The target is a nitroreductase family deazaflavin-dependent oxidoreductase from Chloroflexota.

Target sequence: MTSWNEHNLGVIEQFRAKGGRDGARPLLLLTTTGAKSGRPHTTPLMYLADGDRFAVIASKGGAANHPDWYWNLVANPSVRVEVGGESFETQARVAEPEERDRLFALQAERYPFFAGYQKKVKRRIPVVVLQRRTRQSP

Starting binder: MSEEEKEYHRKKREIKKDFNKELDELLKEKGVKSGTPEADKIELELARRVIKKNPEGFGKYDDPDDNQ

In silico complex, binder last:
Amino acid sequence: MTSWNEHNLGVIEQFRAKGGRDGARPLLLLTTTGAKSGRPHTTPLMYLADGDRFAVIASKGGAANHPDWYWNLVANPSVRVEVGGESFETQARVAEPEERDRLFALQAERYPFFAGYQKKVKRRIPVVVLQRRTRQSP
Amino acid sequence: MSEEEKEYHRKKREIKKDFNKELDELLKEKGVKSGTPEADKIELELARRVIKKNPEGFGKYDDPDDNQ
């Protein structure tokens, strides 16, 4: 019997073995940090590329509540992204209503089950935008 | 799963449920419509206050349902 944690570890392992590049769906690994614990939590998520930013939908399969990674990144918006063979820090923010609707519609156009999730819940499913942080060495 | 971890998940579910209820009530009291910039601002500020009031409410343990 495989727990959800064991399943996700398997998905992460396969993702990394393929260099984060090849799959039927665009995935990234998002690592968020617990507010007090400081513990990292890594979740594989489908994303939409939006220029040099990444958008991820906090659908949790149409569940009534936002996923834990949403709460973690609201608490600690500096989060790590692994995608396309690269790993880097990003600044996360919850998209404003117009941006949320645009990004949600784009992702749901390609993957209609996201629209299905929105129909299952009365809540407005958030979209989170992840922007690479620029660092300069003095 | 330990009893401590079970209690963490139970409390987390209550925090999330209370947040949804509080948000609905707050928006109604303020006459603010869902889906507006003002509503999203209020929601995010409420979420931050909930986290501040419950510093061990999130991120202490992995959530089996969140690690998809």

All structures and outcomes here are computed from models of the binding interface, not measured.

The first step is F19L, in the binder's first helix, where Phe19 rests against the target's Trp71. The substitution is predicted to make the binder far less sticky toward the target. Leu19 still reaches Trp71, but the binder's Ile51 no longer does, and its Lys16 lets go of the target's Asn65 and His66. The broad aromatic ring probably supports the packing around the tryptophan in a way that leucine cannot.

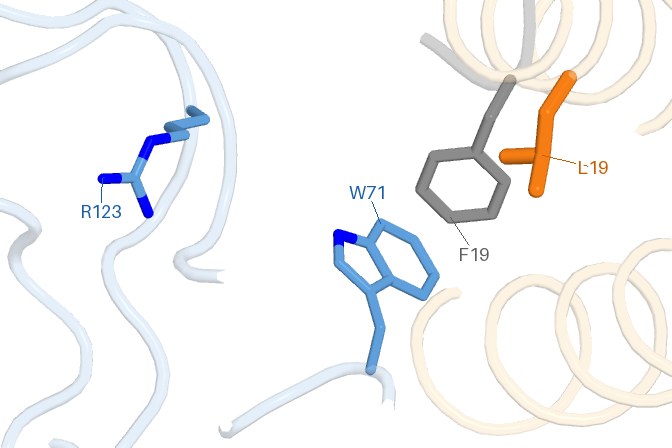
F19L near the target's Trp71 and Arg123, with the old side chain in gray, the new one in orange and target residues in blue. The close-ups each come from a single predicted structure, whose polar contacts are dashed; the discussion ignores those that don't recur across predictions.

Y8Q changes a residue of the same helix that only grazes the target's Asp68. Set against the incumbent, the best design so far, the variant's predicted affinity comes out behind. Gln8 has no lasting contact with the target, and the binder's Asp63 stops packing on Asp68, although polar contacts form elsewhere. These changes offer no clear explanation.

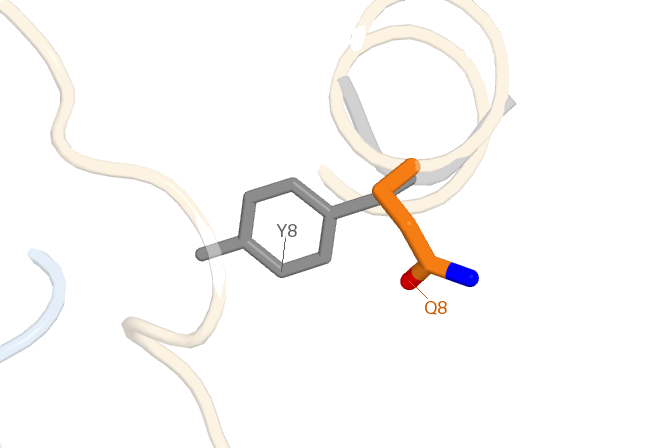
Y8Q, with the old binder laid onto the new pose and no target residue close enough to draw.

A47M lies in the binder's second helix, where Ala47 touches only the target's Trp71. Were the binder to take it on, the expected result would be an improvement in binding. Met47 keeps that contact and extends to the target's His66, Tyr70 and Val74. A long, flexible, nonpolar side chain likely fills space that alanine leaves empty on this largely aromatic patch. The variant becomes the incumbent.

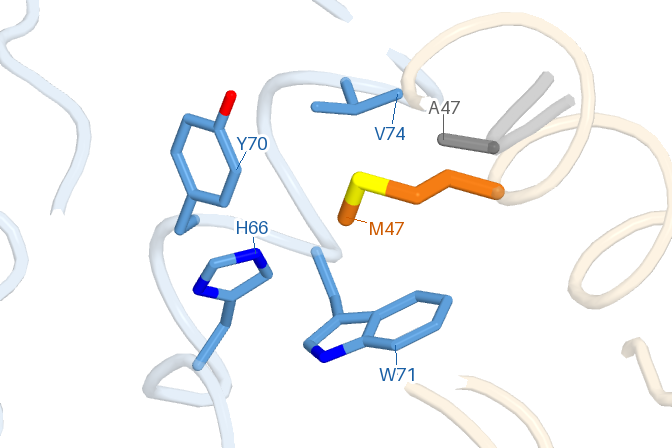
A47M among the target's His66, Tyr70, Trp71 and Val74.

K60D reverses a charge in the binder's long C-terminal loop, where the backbone of Lys60 hydrogen-bonds to the target's Arg39. Binding is expected to decrease relative to the incumbent. Asp60 bonds to the target's Ser37 instead, while the binder's Gly59 loses its own bond to that serine and its Pro55 leaves the target's Lys36. An acid might seem to suit such basic surroundings, but it appears to disturb how the loop sits.

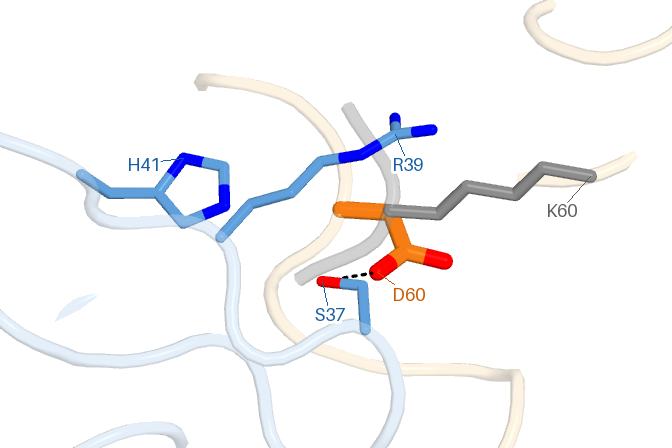
K60D beside the target's Ser37, Arg39 and His41.

F58Y adds a hydroxyl to a binder loop residue that leans on the target's Trp71. The prediction is a loss of affinity. Tyr58 still packs on the tryptophan, so its contacts do not reveal the cause. One possibility is that a polar group is costly to place in this nonpolar cluster.

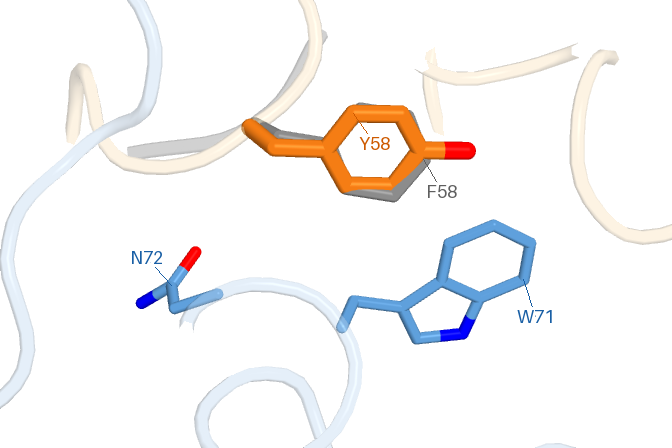
F58Y next to the target's Trp71 and Asn72.

Q68K alters the binder's last residue. Gln68 nestles against the target's Leu45, Met46 and Phe114, hydrogen-bonds to the backbones of Met46 and Ile57, and uses its own backbone to bind Ser59, Lys60 and Gly61. In the model, the substitution leaves the binder about as sticky as before. Lys68 retains only backbone bonds to Ser59 and Gly61. Since so much is shed at no apparent cost, this end of the chain may contribute less than its contacts suggest.

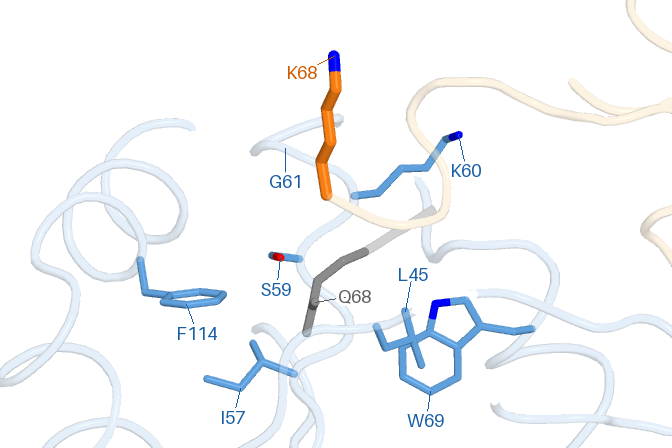
Q68K with the target's Leu45, Ile57, Ser59, Lys60, Gly61, Trp69 and Phe114.

Y61N replaces a binder loop tyrosine that just brushes the target's His41. The variant's computed affinity falls behind the incumbent's. Asn61 actually packs on His41, but the binder's Lys16 and Asn20 lose hydrogen bonds to the target's backbone at His66 and Ala64. The tyrosine may help hold the binder's own shape, which would let it matter with little direct contact.

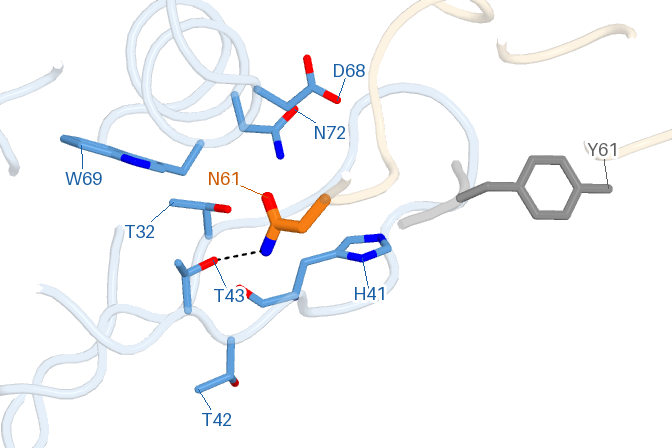
Y61N, with the old binder laid onto the new pose, near target residues including His41, Thr43, Asp68 and Trp69.

M47Q returns to the binder methionine that lies against the target's His66, Tyr70, Trp71 and Val74. Adopting it would bring a large loss of predicted binding. Gln47 still packs on Tyr70, Trp71 and Val74 and even hydrogen-bonds to Tyr70, but it loses His66. The two side chains are similar in length, so the site seems to want nonpolar character as well as reach. A new hydrogen bond need not repay the cost of taking an amide out of water.

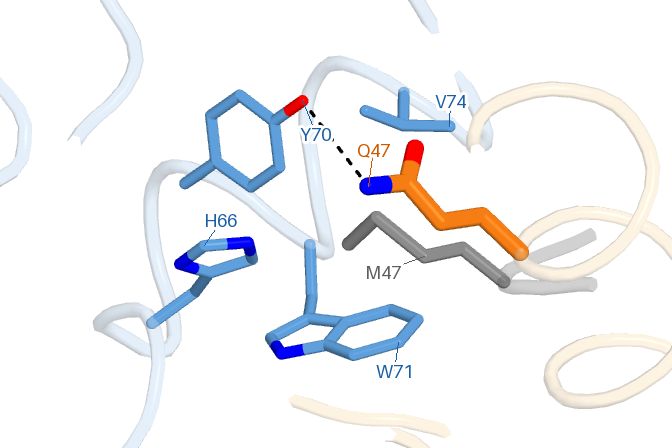
M47Q among the target's His66, Tyr70, Trp71 and Val74.

N67H sits in the binder's tail, where Asn67 packs on the target's Trp4 and bonds through its backbone to Trp69. Binding is expected to stay roughly level. His67 keeps both interactions, packs on the target's Lys60 and hydrogen-bonds to that residue's backbone. The additions bring no evident benefit, perhaps because the tail is mobile, and the incumbent keeps Asn67.

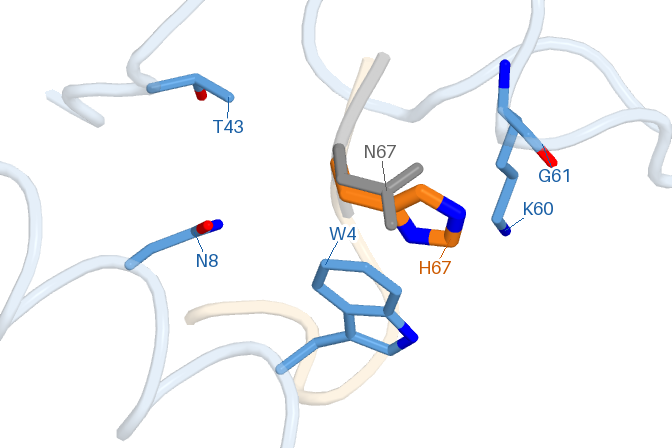
N67H with the target's Trp4, Asn8, Thr43, Lys60 and Gly61.

L44M is in the binder's second helix, where Leu44 contacts the target's Val74. Predicted affinity is about unchanged. Met44 touches both Val74 and Val94 of the target, but in this setting one sizeable nonpolar side chain apparently does much the same job as the other. Leucine stays.

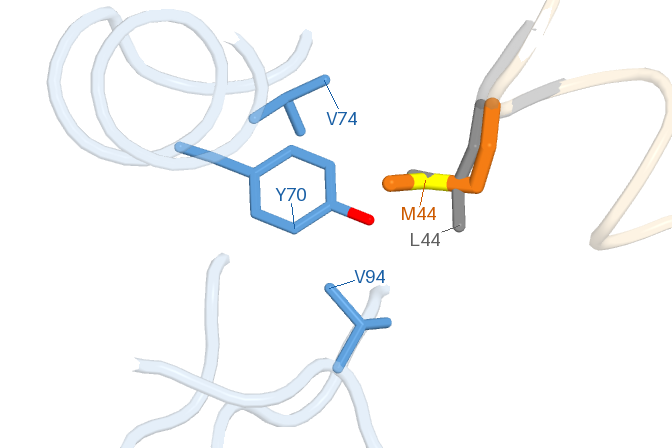
L44M facing the target's Tyr70, Val74 and Val94.

F58K puts a charged residue in place of the binder phenylalanine that leans on the target's Trp71. The modelled binder becomes less sticky. Lys58 still lies against Trp71, but the binder's Lys16 loses both that tryptophan and its bond to the target's His66 backbone. Taken with the tyrosine result, this suggests that position 58 prefers a wholly nonpolar side chain.

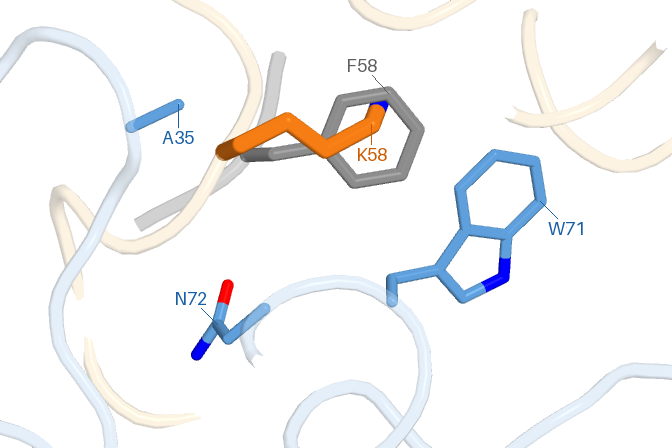
F58K near the target's Ala35, Trp71 and Asn72.

N20H changes a residue in the binder's first helix that hydrogen-bonds to the target's Asn65 and to the backbone of Ala64. Against the incumbent, its predicted affinity comes out ahead. His20 gives up Ala64 but keeps a bond to Asn65 and now packs on it too. Farther off, the binder's Gly35 pairs backbones with the target's Lys122, and its Asp40 regains a salt bridge to Arg124. The imidazole probably helps by combining hydrogen bonding with a flat packing surface. N20H joins A47M in the incumbent.

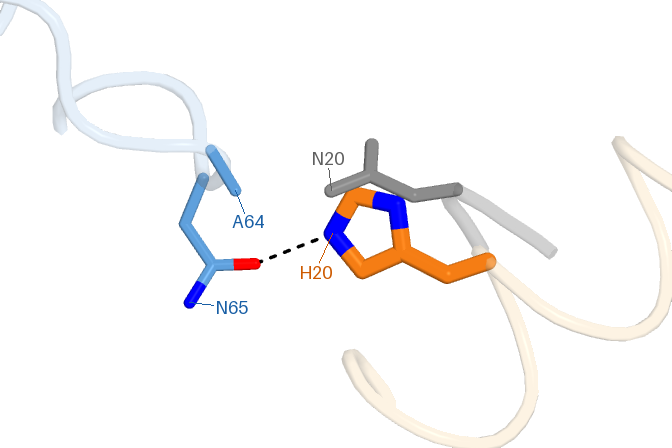
N20H beside the target's Ala64 and Asn65.

L44A shortens the binder leucine, which in the new incumbent touches both Val74 and Val94 of the target. The expected result is weaker binding. Ala44 scarcely reaches Val74 and misses Val94, and the binder's His20 loses its bond to the target's Asn65. A methyl group is probably too small to cover the valines.

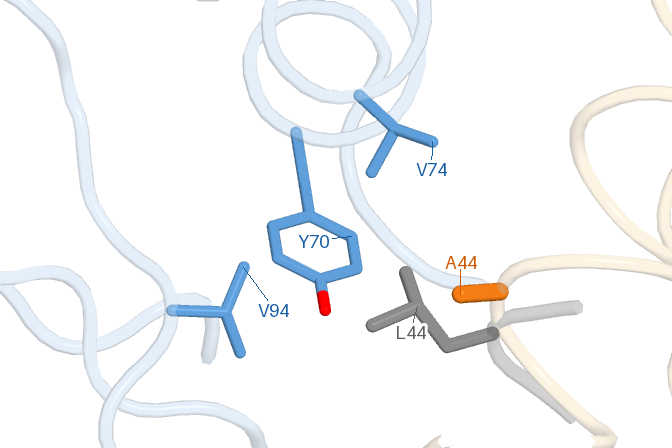
L44A facing the target's Tyr70, Val74 and Val94.

E43D trims a second-helix glutamate of the binder that packs on and hydrogen-bonds to the target's His66. Binding is predicted to increase. Asp43 keeps the hydrogen bond without the packing, and no other contact changes. The contacts alone do not account for the gain, though a shorter acid may make the same bond while giving up less freedom of movement. The incumbent now carries A47M, N20H and E43D.

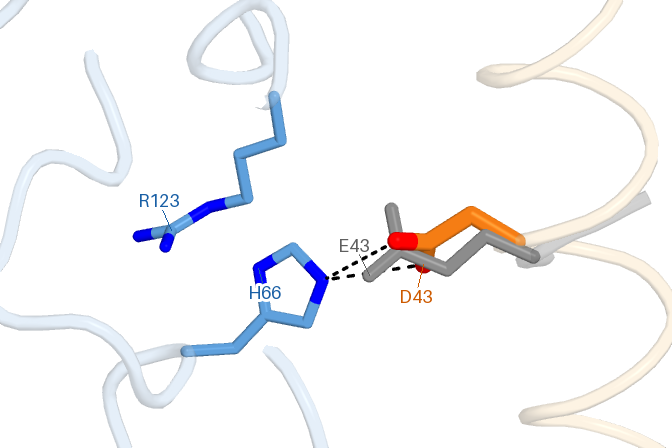
E43D near the target's His66 and Arg123.

D66Q removes a charge from the binder's tail. Asp66 packs on the target's Pro67 and the like-charged Asp68, bonds to the backbones of Asp68 and Trp69, and binds Trp4 through its own backbone. The prediction is near parity. Gln66 escapes the repulsion, packs on the target's Thr43, Asp68 and Trp69, and bonds to Asn8, but the binder's Asn67 and Gln68 lose backbone bonds to Trp69 and Ser59. Gains and losses may cancel, and Asp66 remains.

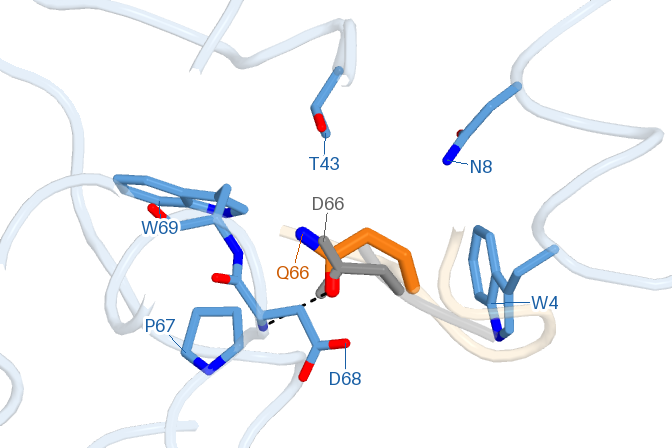
D66Q with the target's Trp4, Asn8, Thr43, Pro67, Asp68 and Trp69.

K60W places a bulky ring at the binder lysine whose backbone bonds to the target's Arg39. The computed effect is a much less sticky binder. Trp60 packs on Arg39, but the backbone bond disappears and the whole binder shifts on the target. The adjacent Gly59 also loses its bonds to the target's Ser37 and His41. The indole seems to fit only by displacing the loop.

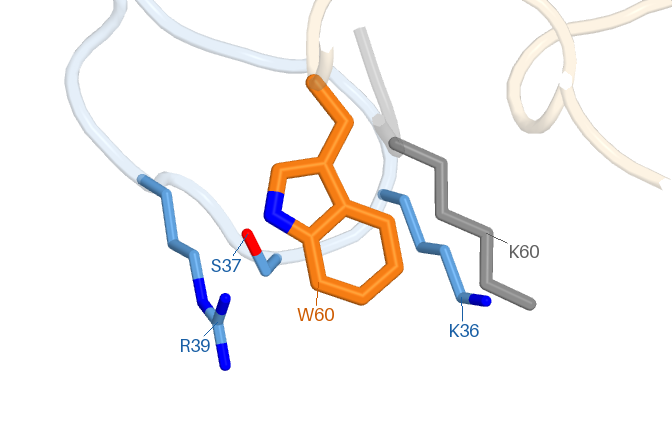
K60W beside the target's Lys36, Ser37 and Arg39.

L44M is tried again, now with His20 and Asp43 in the binder and Leu44 touching the target's Val74 and Val94. This time predicted affinity comes out behind the incumbent's. Met44 contacts the same valines, so lost contacts are not the explanation. With leucine already reaching both, a more flexible side chain may have nothing to add. A substitution that is neutral in one design need not be neutral in another.

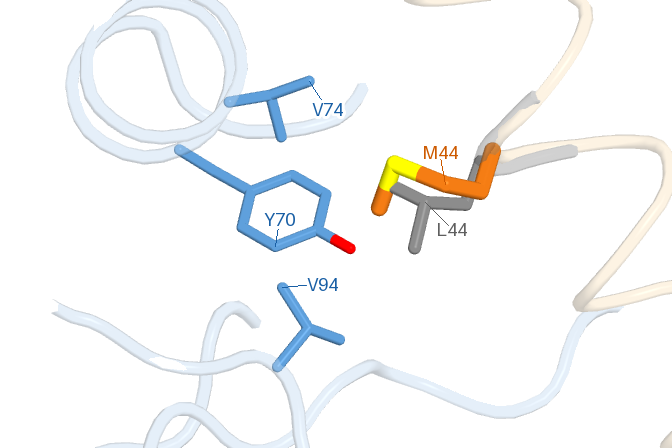
L44M in the updated binder, facing the target's Tyr70, Val74 and Val94.

K60Y offers a different aromatic ring at the binder position whose backbone binds the target's Arg39. Were it adopted, binding would be expected to weaken. Tyr60 preserves that bond and packs on the target's Ser37, and the binder's Pro55 gains contact with Lys36. Nothing in these contacts explains the decline. As aspartate and tryptophan also fare worse, the loop may depend on lysine's charge or flexibility.

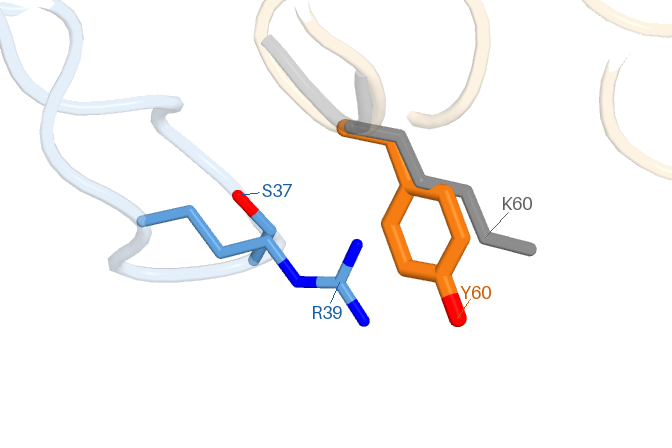
K60Y beside the target's Ser37 and Arg39.

K12E reverses the charge of a lysine in the binder's first helix that packs on the target's Asp68 and forms a salt bridge with it. The prediction is a large loss of affinity. Glu12 sets a negative charge beside Asp68, and the binder's Asp66 loses its bond to the target's Trp69 backbone. Attraction turning into repulsion is the likely cause, especially as the binder's Asp63 and Asp66 already lie near the same acid.

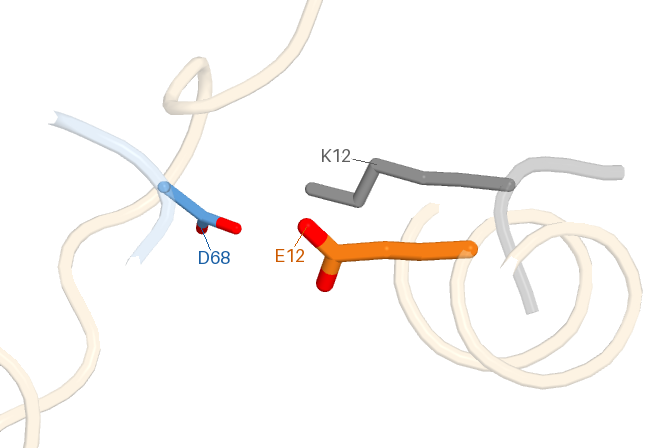
K12E opposite the target's Asp68.

The best design overall carries N20H, E43D and A47M. It is predicted to bind far better than the starting binder, and its interface is modelled with confidence.

Final binder: MSEEEKEYHRKKREIKKDFHKELDELLKEKGVKSGTPEADKIDLELMRRVIKKNPEGFGKYDDPDDNQ

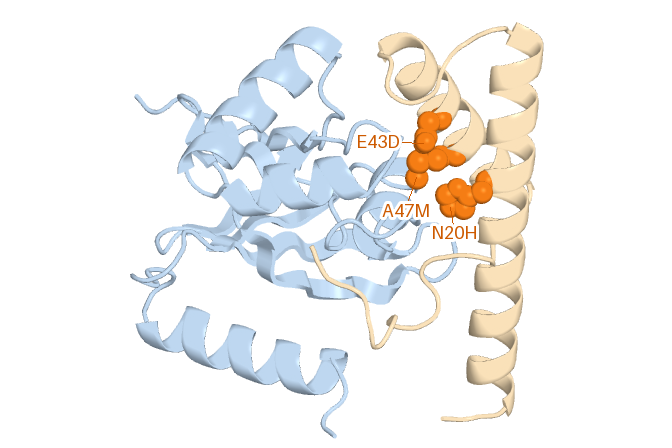
The final complex, with the target in pale blue, the binder in pale orange and the side chains that differ from the start as orange spheres.

The predictions favor a binder that covers the target's Trp71, Tyr70 and Val74 with nonpolar side chains. That means phenylalanine at binder positions 19 and 58, methionine at 47, and leucine at 44, reaching toward the target's Val94. The binder's Val50 and Ile51 also belong to this cluster, though they are untested. Around it, the models prefer a positive charge at position 12 for the target's Asp68, histidine at 20 for its Asn65, and a short acid at 43 for its His66.

They also favor keeping the binder's Lys60, in the loop that runs along the target's Ser37, Arg39 and His41, and its Tyr8 and Tyr61, despite their slight contact with the target. Binder positions 66 to 68 tolerate the substitutions tried, without predicted gain. The changes to avoid are smaller or more polar side chains in the nonpolar cluster, an acid at position 12, and an acid or aromatic ring at position 60.